# Side-chain edits in a minibinder for 6-carboxy-5,6,7,8-tetrahydropterin synthase

A single phenylalanine, set among leucines on a helix, distinguishes this site on 6-carboxy-5,6,7,8-tetrahydropterin synthase. The rest of the site consists largely of strands and loops rich in histidine, asparagine and glycine. The binder is a helical protein of 85 residues. All structures and outcomes here come from a prediction model, and real binding may differ.

Target sequence: MTVIAKTIEINMGHRLPNHNSKCRNLHGHRYKIEVGVQGELISSKGSSDEGMIIDFGDLKKIMVEIIDDVYDHGLVLSNEDHNLIQFLENPANGVKTKLVVVDFIPTVENLTRHWHDLLKPKLEEKKILLKYVKTWETPTCFAVYEDED

Starting binder: GKEERKNFLKPILEFAGVDEDLAKKFVAVFEQVEDEEDQVGFIQFVLNKVILSDEEEINDEFEELLEKIEDALENGESLTKDAFQ

Predicted starting complex, target first:
Amino acid sequence: MTVIAKTIEINMGHRLPNHNSKCRNLHGHRYKIEVGVQGELISSKGSSDEGMIIDFGDLKKIMVEIIDDVYDHGLVLSNEDHNLIQFLENPANGVKTKLVVVDFIPTVENLTRHWHDLLKPKLEEKKILLKYVKTWETPTCFAVYEDED
Amino acid sequence: GKEERKNFLKPILEFAGVDEDLAKKFVAVFEQVEDEEDQVGFIQFVLNKVILSDEEEINDEFEELLEKIEDALENGESLTKDAFQ
């Protein structure tokens, strides 16, 4: 079965609030996110997308909507980061940085699963099977999440 | 207000792992900023620098940022622009 994949990159800040090392510091990474999908080939004879699983432009639009538009140049913080969240969410402070509050520790493992779970229903609406999400936190360190079934 | 922003600035620099002496310089420079929009811009530049910096480069990146902020203030330039590219 043919798998096709598309990547996007974002700059995002985070911290691991309970960690015993520098990861407890607030810091950023340039994340690369790869989405691998399968599906039936488009059989519409003469169409511009004949023979494709999905147009890469359409796949990119979904990835940008779910990931880039929400997270790029922003912060992802565990809901345990009460003081940081309170300051950032108070409009009187005037800060306009994107903020996503999550109920998990934002490790690359958990972020990859999180993005997989957000992408899956959108791809299923188009009859596209999400095979995996692969996220590089650095150029050499990544996590892969795929469904157990 | 300014006091609330100042009280947020110091912990952010500490959380990012900025050296104590450099963090004190940032706070001292922030105290010179009287315009509210420039105070917000100052905070947003600090946060953006954190977001764009890996943990190994943070102090070098923050030294460069402080120099740019000091130069802008000396020249009477606003801190509300996308000028720190």

Each trial edits the running best, initially the starting binder, and is compared with it.

## Trial 1. Positions 4 and 51

The binder receives E to S at position 4, in helix 1, and I to H at position 51, in helix 3. Predicted affinity is much lower. E4 has no steady contact, whereas I51 packs against the target's N11, M12, H73, G74 and L75. The variant cannot be placed reliably. A polar ring may suit that partly hydrophobic patch poorly, though the edits are not separated.

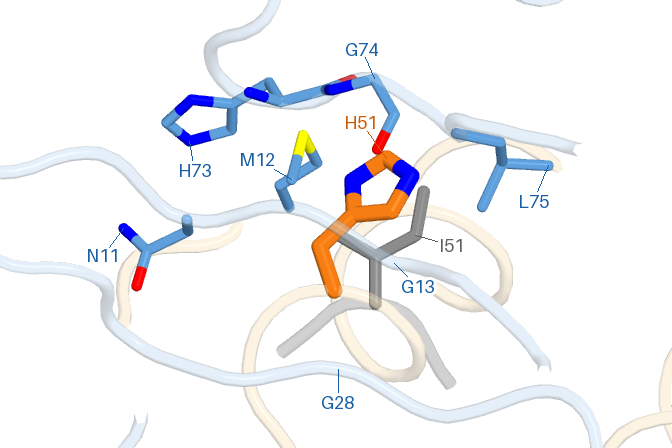
I to H at position 51 near target M12, H73 and L75, with the old side chain gray, the new one orange and target residues blue. Throughout, dashed lines are the polar contacts of just the one model drawn; the text goes by what most predictions agree on, which may be fewer bonds.

## Trial 2. Positions 48 and 51

Helix 3 takes N to Q at position 48 and I to L at position 51. The variant scores below the running best. N48 has no lasting contact to lose, and no dependable complex emerges. Leucine is as hydrophobic as isoleucine but branches farther from the backbone, so shape may matter at 51.

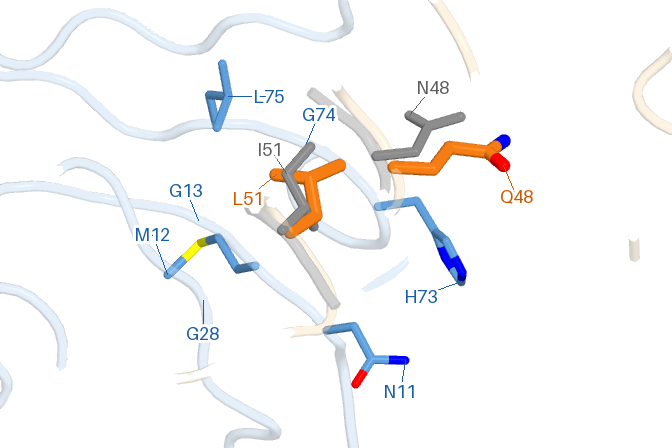
I to L at position 51 and N to Q at position 48, with target N11, M12 and L75.

## Trial 3. Position 40

V to I at position 40, in helix 3, leaves the score essentially unchanged, and valine stays. V40 rests on the target's loop residue G94, which the larger isoleucine only grazes. The added carbon apparently finds nothing to fill.

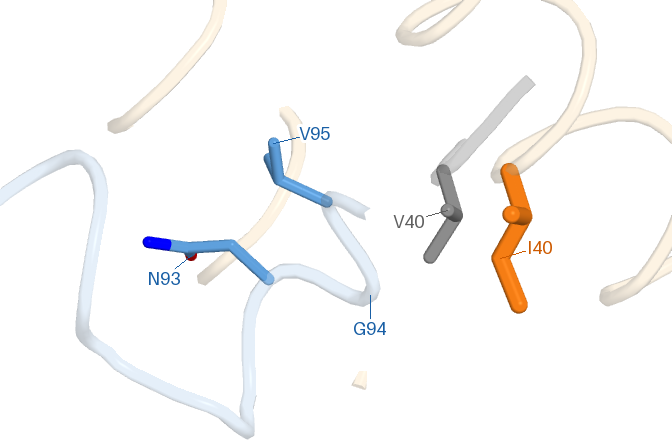
V to I at position 40, beside target N93, G94 and V95.

## Trial 4. Positions 50 and 54

V to K at position 50, in helix 3, comes with D to Y at position 54, in the following loop. The pair is far inferior by the score. V50 packs against target L26 and forms a backbone hydrogen bond with G28, which D54 brushes. The variant's placement is uncertain. Either a charge beside L26 or a bulky ring near G28 could be responsible.

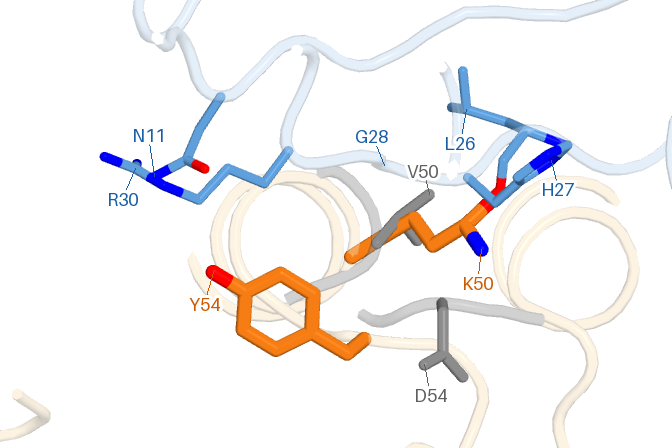
V to K at position 50 and D to Y at position 54, with target L26, H27 and G28.

## Trial 5. Positions 51 and 55

With I to L at position 51 and E to L at position 55, in helix 4, predicted affinity is lower. L51 keeps target H73, G74 and L75 but loses N11 and M12. L55 retains the glutamate's contact with H27 and adds K22 and C23. The added packing does not rescue the pair, perhaps because leucine covers less of the patch at 51.

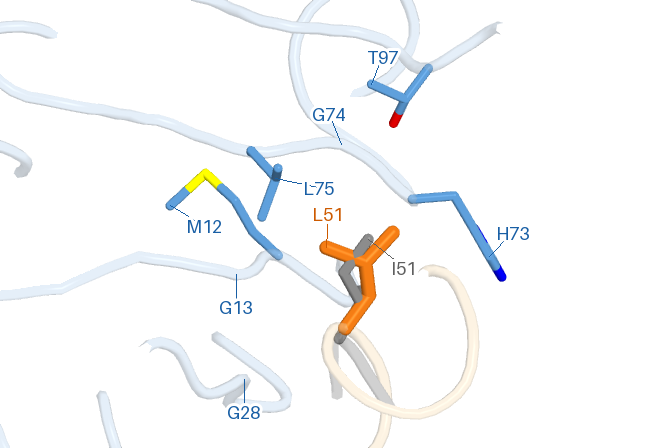
I to L at position 51, near target M12, H73, G74 and L75.

## Trial 6. Positions 5 and 51

R to Q at position 5, in helix 1, accompanies I to H at position 51. The design scores far below the running best. R5 lies against target N93 and hydrogen-bonds to its backbone, but the variant yields no trustworthy arrangement to compare. Histidine at 51, shared with trial 1, is the likelier cause.

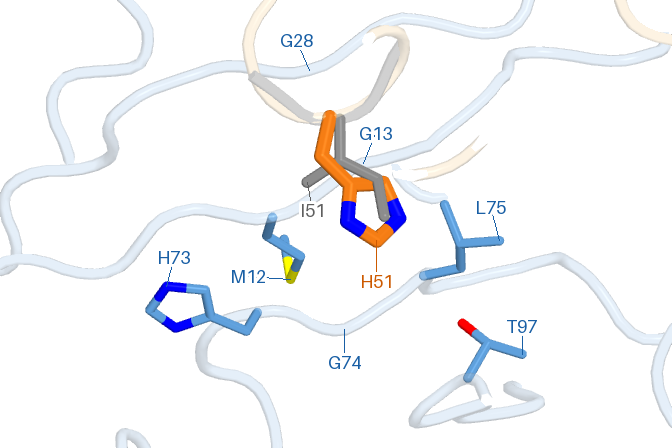
I to H at position 51, with target M12, H73, L75 and T97.

## Trial 7. Position 15

After F to E at position 15, in helix 1, predicted affinity is about level, and the edit is not kept. F15 packs against target R15 and L84. Glutamate instead forms a salt bridge with that arginine and touches R24, preserving the backbone hydrogen bond to L26. Elsewhere, binder I12 gains L26 and L52 gains H73, while S53 loses its backbone bond to G28. Gains and losses seem to cancel.

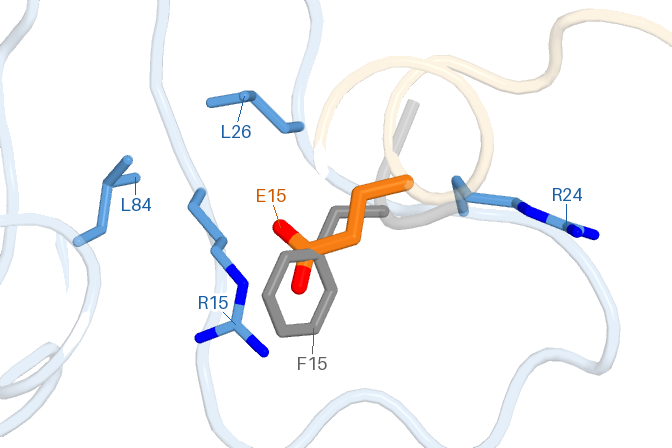
F to E at position 15, among target R15, R24, L26 and L84.

## Trial 8. Position 4

E to D at position 4 makes no appreciable difference to the score and is dropped. The shorter acid skims target N93, where glutamate has no steady contact, and so light a touch probably adds little.

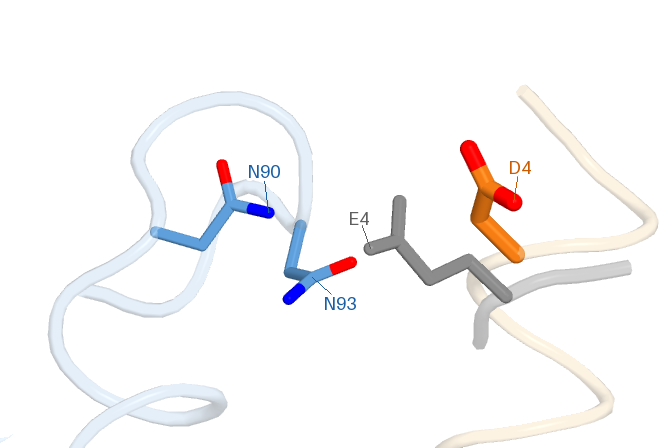
E to D at position 4, near target N90 and N93.

## Trial 9. Positions 14 and 15

Helix 1 takes E to D at position 14 and F to R at position 15. The result scores alongside the running best, which stands. D14 makes a faint new contact with target N25. The new arginine gives up the ring's packing and approaches the like charge of target R15, yet keeps the backbone bond to L26. Binder E4 gains packing on F87 and hydrogen bonds to N90 and N93, possibly offsetting the repulsion.

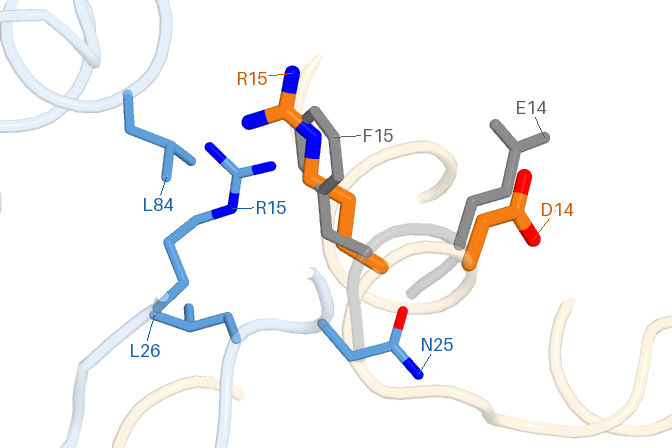
F to R at position 15 and E to D at position 14, with target R15, N25 and L26.

## Trial 10. Position 40

V to T at position 40 is superior by the score and becomes the running best. Threonine swaps one methyl group for a hydroxyl and rests on target G94 just as valine does. The contacts do not explain the gain.

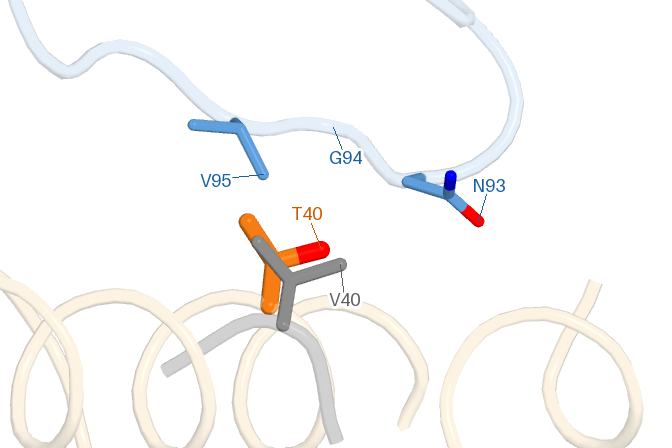
V to T at position 40, beside target G94 and V95.

## Trial 11. Positions 15 and 50

The edits are F to Y at position 15 and V to I at position 50. Predicted affinity is higher, and both are carried forward. In the preceding design, F15 packs only against target R15; tyrosine also reaches L84 and F87. I50 adds H27 to valine's contact with L26, and both positions keep their backbone bonds. Binder F8 gains L88 and V95, and P11 gains F87. Slightly larger side chains plausibly fill the interface better, though neither can be credited alone.

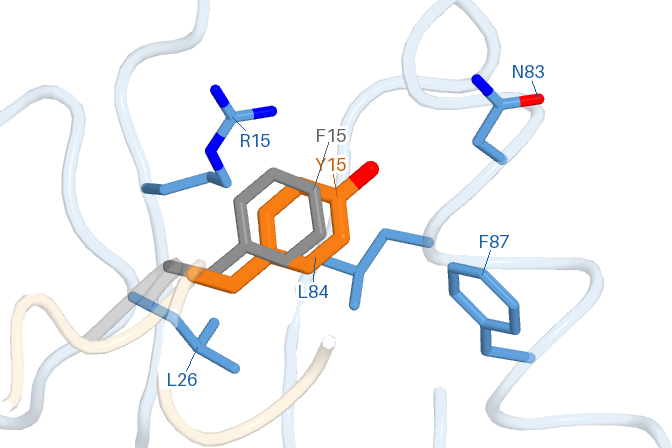
F to Y at position 15, with target R15, L84 and F87.

## Trial 12. Positions 51 and 55

Combining I to L at position 51 with E to R at position 55 gives much lower predicted affinity. L51 holds only target H73 and L75. R55 adds C23 but loses the glutamate's hydrogen bond to H27 and brings positive charge beside K22. Binder I12 gains F87, while three contacts disappear: Y15 with F87, Q44 with T97, and L47 with V95. Poorer fit and charge repulsion may both contribute.

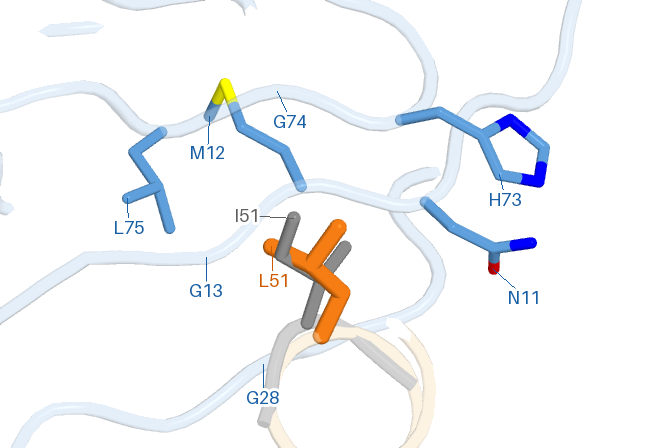
I to L at position 51, with target N11, M12, H73 and L75.

## Trial 13. Position 8

F to Y at position 8, in helix 1, scores on a par with the running best and is not retained. The ring stays on target F87 and N93 but leaves L88 and V95. Those two hydrophobic contacts appear dispensable here.

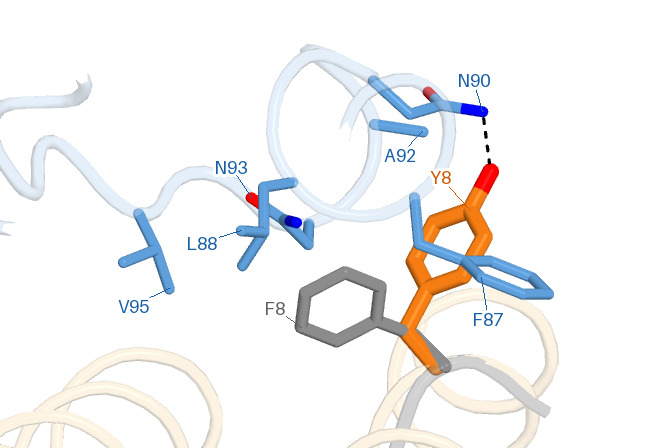
F to Y at position 8, near target F87, L88, N93 and V95.

## Trial 14. Positions 44 and 51

Helix 3 receives Q to L at position 44 and I to D at position 51. By the score, this design is greatly inferior, and its docking is unresolved. Leucine cannot reproduce the glutamine side chain's hydrogen bonding, and Q44 bonds to target T97 and the K96 backbone. Aspartate would also put a charge near M12 and L75. Either could be costly.

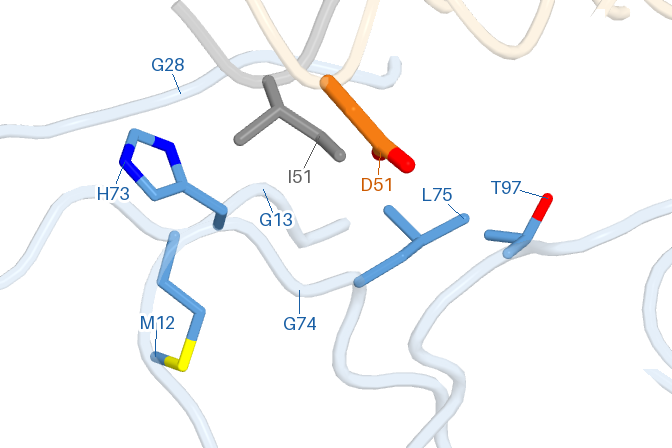
I to D at position 51, near target M12, H73 and L75.

## Trial 15. Positions 8 and 51

F to Q at position 8 and I to N at position 51 together score far below the running best. No reliable binding mode is found. Polar amides replace both the ring against target F87 and the isoleucine against M12 and L75, probably weakening two hydrophobic contacts at once.

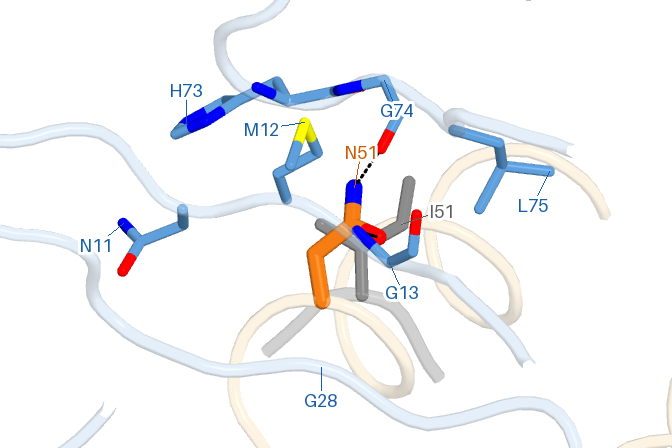
I to N at position 51, with target N11, M12 and L75.

## Trial 16. Positions 47 and 56

With L to I at position 47, in helix 3, and E to H at position 56, in helix 4, predicted affinity holds steady. Neither edit is kept. I47 adds target T97 to leucine's contact with V95. H56 trades the salt bridge to K22 for a glancing touch, and binder E55 loses its hydrogen bond to H27. Extra packing may balance the lost polar interactions.

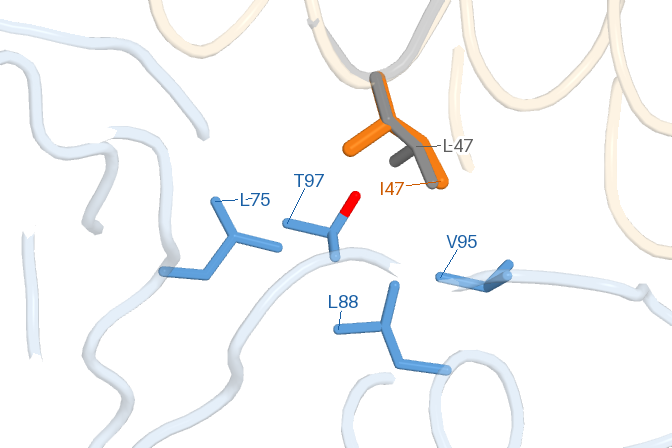
L to I at position 47, with target V95 and T97.

## Trial 17. Positions 8 and 12

F to Y at position 8 is paired with I to L at position 12, also in helix 1. The pair scores above the running best and replaces it. Y8 behaves as in trial 13. Where I12 only skims target L84 and L88, L12 packs against F87. Binder L47 shifts from V95 to T97, and Q44 loses its bond to T97. Since tyrosine alone is neutral, the gain points to leucine, at least alongside Y8.

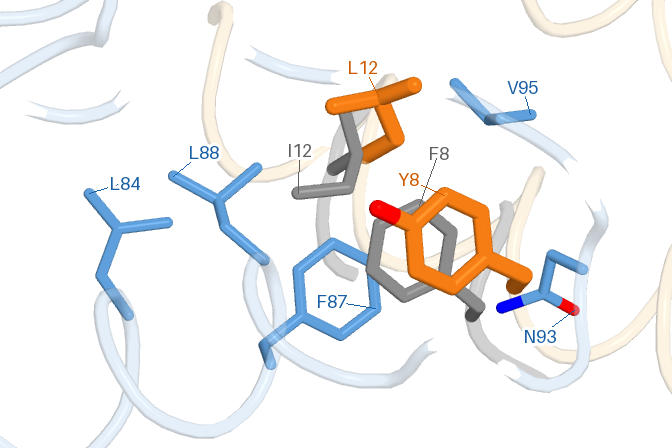
F to Y at position 8 and I to L at position 12, around target L84, F87 and L88.

## Trial 18. Positions 12 and 15

L to F at position 12 and Y to K at position 15 prove far inferior by the score. Both original residues pack against target F87, and the variant has no credible docked structure. Phenylalanine may crowd that surface, while lysine removes a ring and adds charge near target R15. Arginine at 15 is tolerated in trial 9, so charge alone is a doubtful explanation.

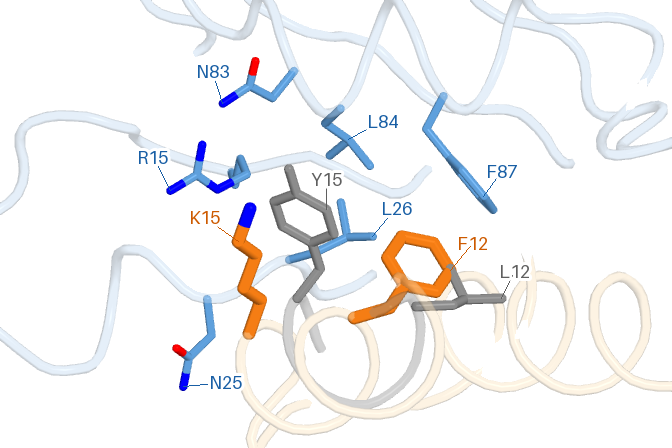
L to F at position 12 and Y to K at position 15, with target R15, L84 and F87.

## Trial 19. Positions 40 and 53

T to I at position 40 joins S to T at position 53, in the loop after helix 3. Predicted affinity is higher, and both edits are kept. Local contacts persist: 40 rests on target G94, and 53 keeps its backbone bond to G28. Binder E4 and R5 gain hydrogen bonds to the N93 backbone and I50 regains H27, while L47 loses T97. Isoleucine at 40 is neutral in trial 3, so T53 or the changed background may matter, but neither is isolated.

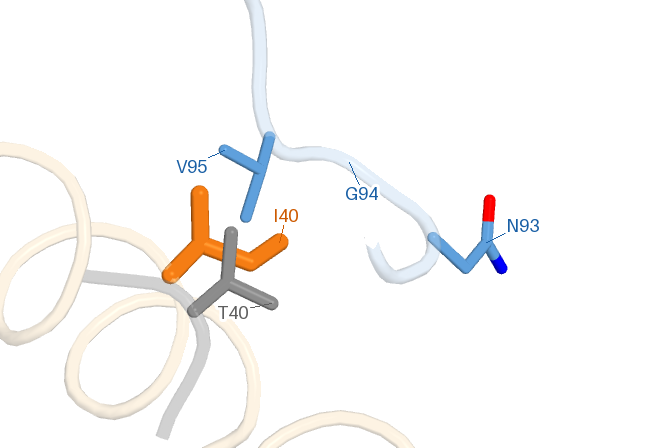
T to I at position 40, beside target N93, G94 and V95.

## The resulting design

The design from trial 19 is the best overall. It scores far above the start, and its interface is predicted with confidence. It differs from the starting binder in carrying Y8, L12, Y15, I40, I50 and T53.

Final binder: GKEERKNYLKPLLEYAGVDEDLAKKFVAVFEQVEDEEDQIGFIQFVLNKIILTDEEEINDEFEELLEKIEDALENGESLTKDAFQ

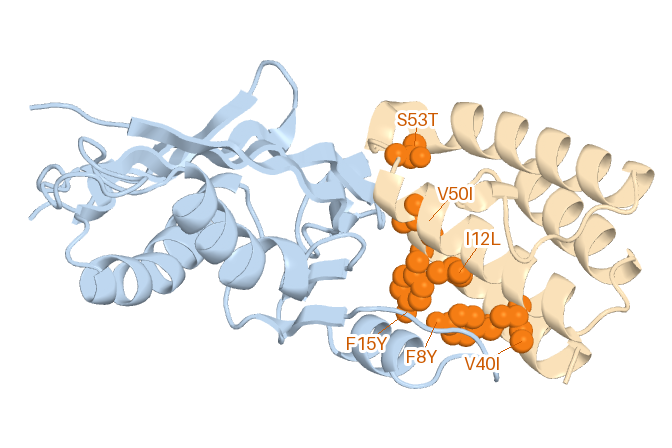
The whole final complex, with the target pale blue, the binder pale orange and side chains that differ from the start shown as orange spheres.

## What the target wants from a binder

The predictions favor isoleucine at binder position 51, against target N11, M12, H73 and L75. Every design that replaces it scores lower, even with leucine, although each also carries a second edit.

Around target F87, they favor aromatic rings at binder positions 8 and 15, leucine at 12 and the retained P11. Position 15 tolerates glutamate or arginine in the starting background, but only tyrosine appears in an improved variant.

Along target L26 to H29, the preferred arrangement has a branched hydrophobic residue at 50, with backbone hydrogen bonds from 50, 53 and 54 to G28. Acidic residues at 55 and 56 complement H27 and K22, though the salt bridge from 56 seems expendable.

On the target loop from A92 to K96, binder E4, R5 and Q44 bond to the backbone and I43 packs against V95. Position 40 accepts valine, threonine or isoleucine against G94.

The predictions argue chiefly against polar or charged residues at 51. More tentatively, they disfavor lysine at 50 with tyrosine at 54, phenylalanine at 12 with lysine at 15, and arginine at 55 beside target K22.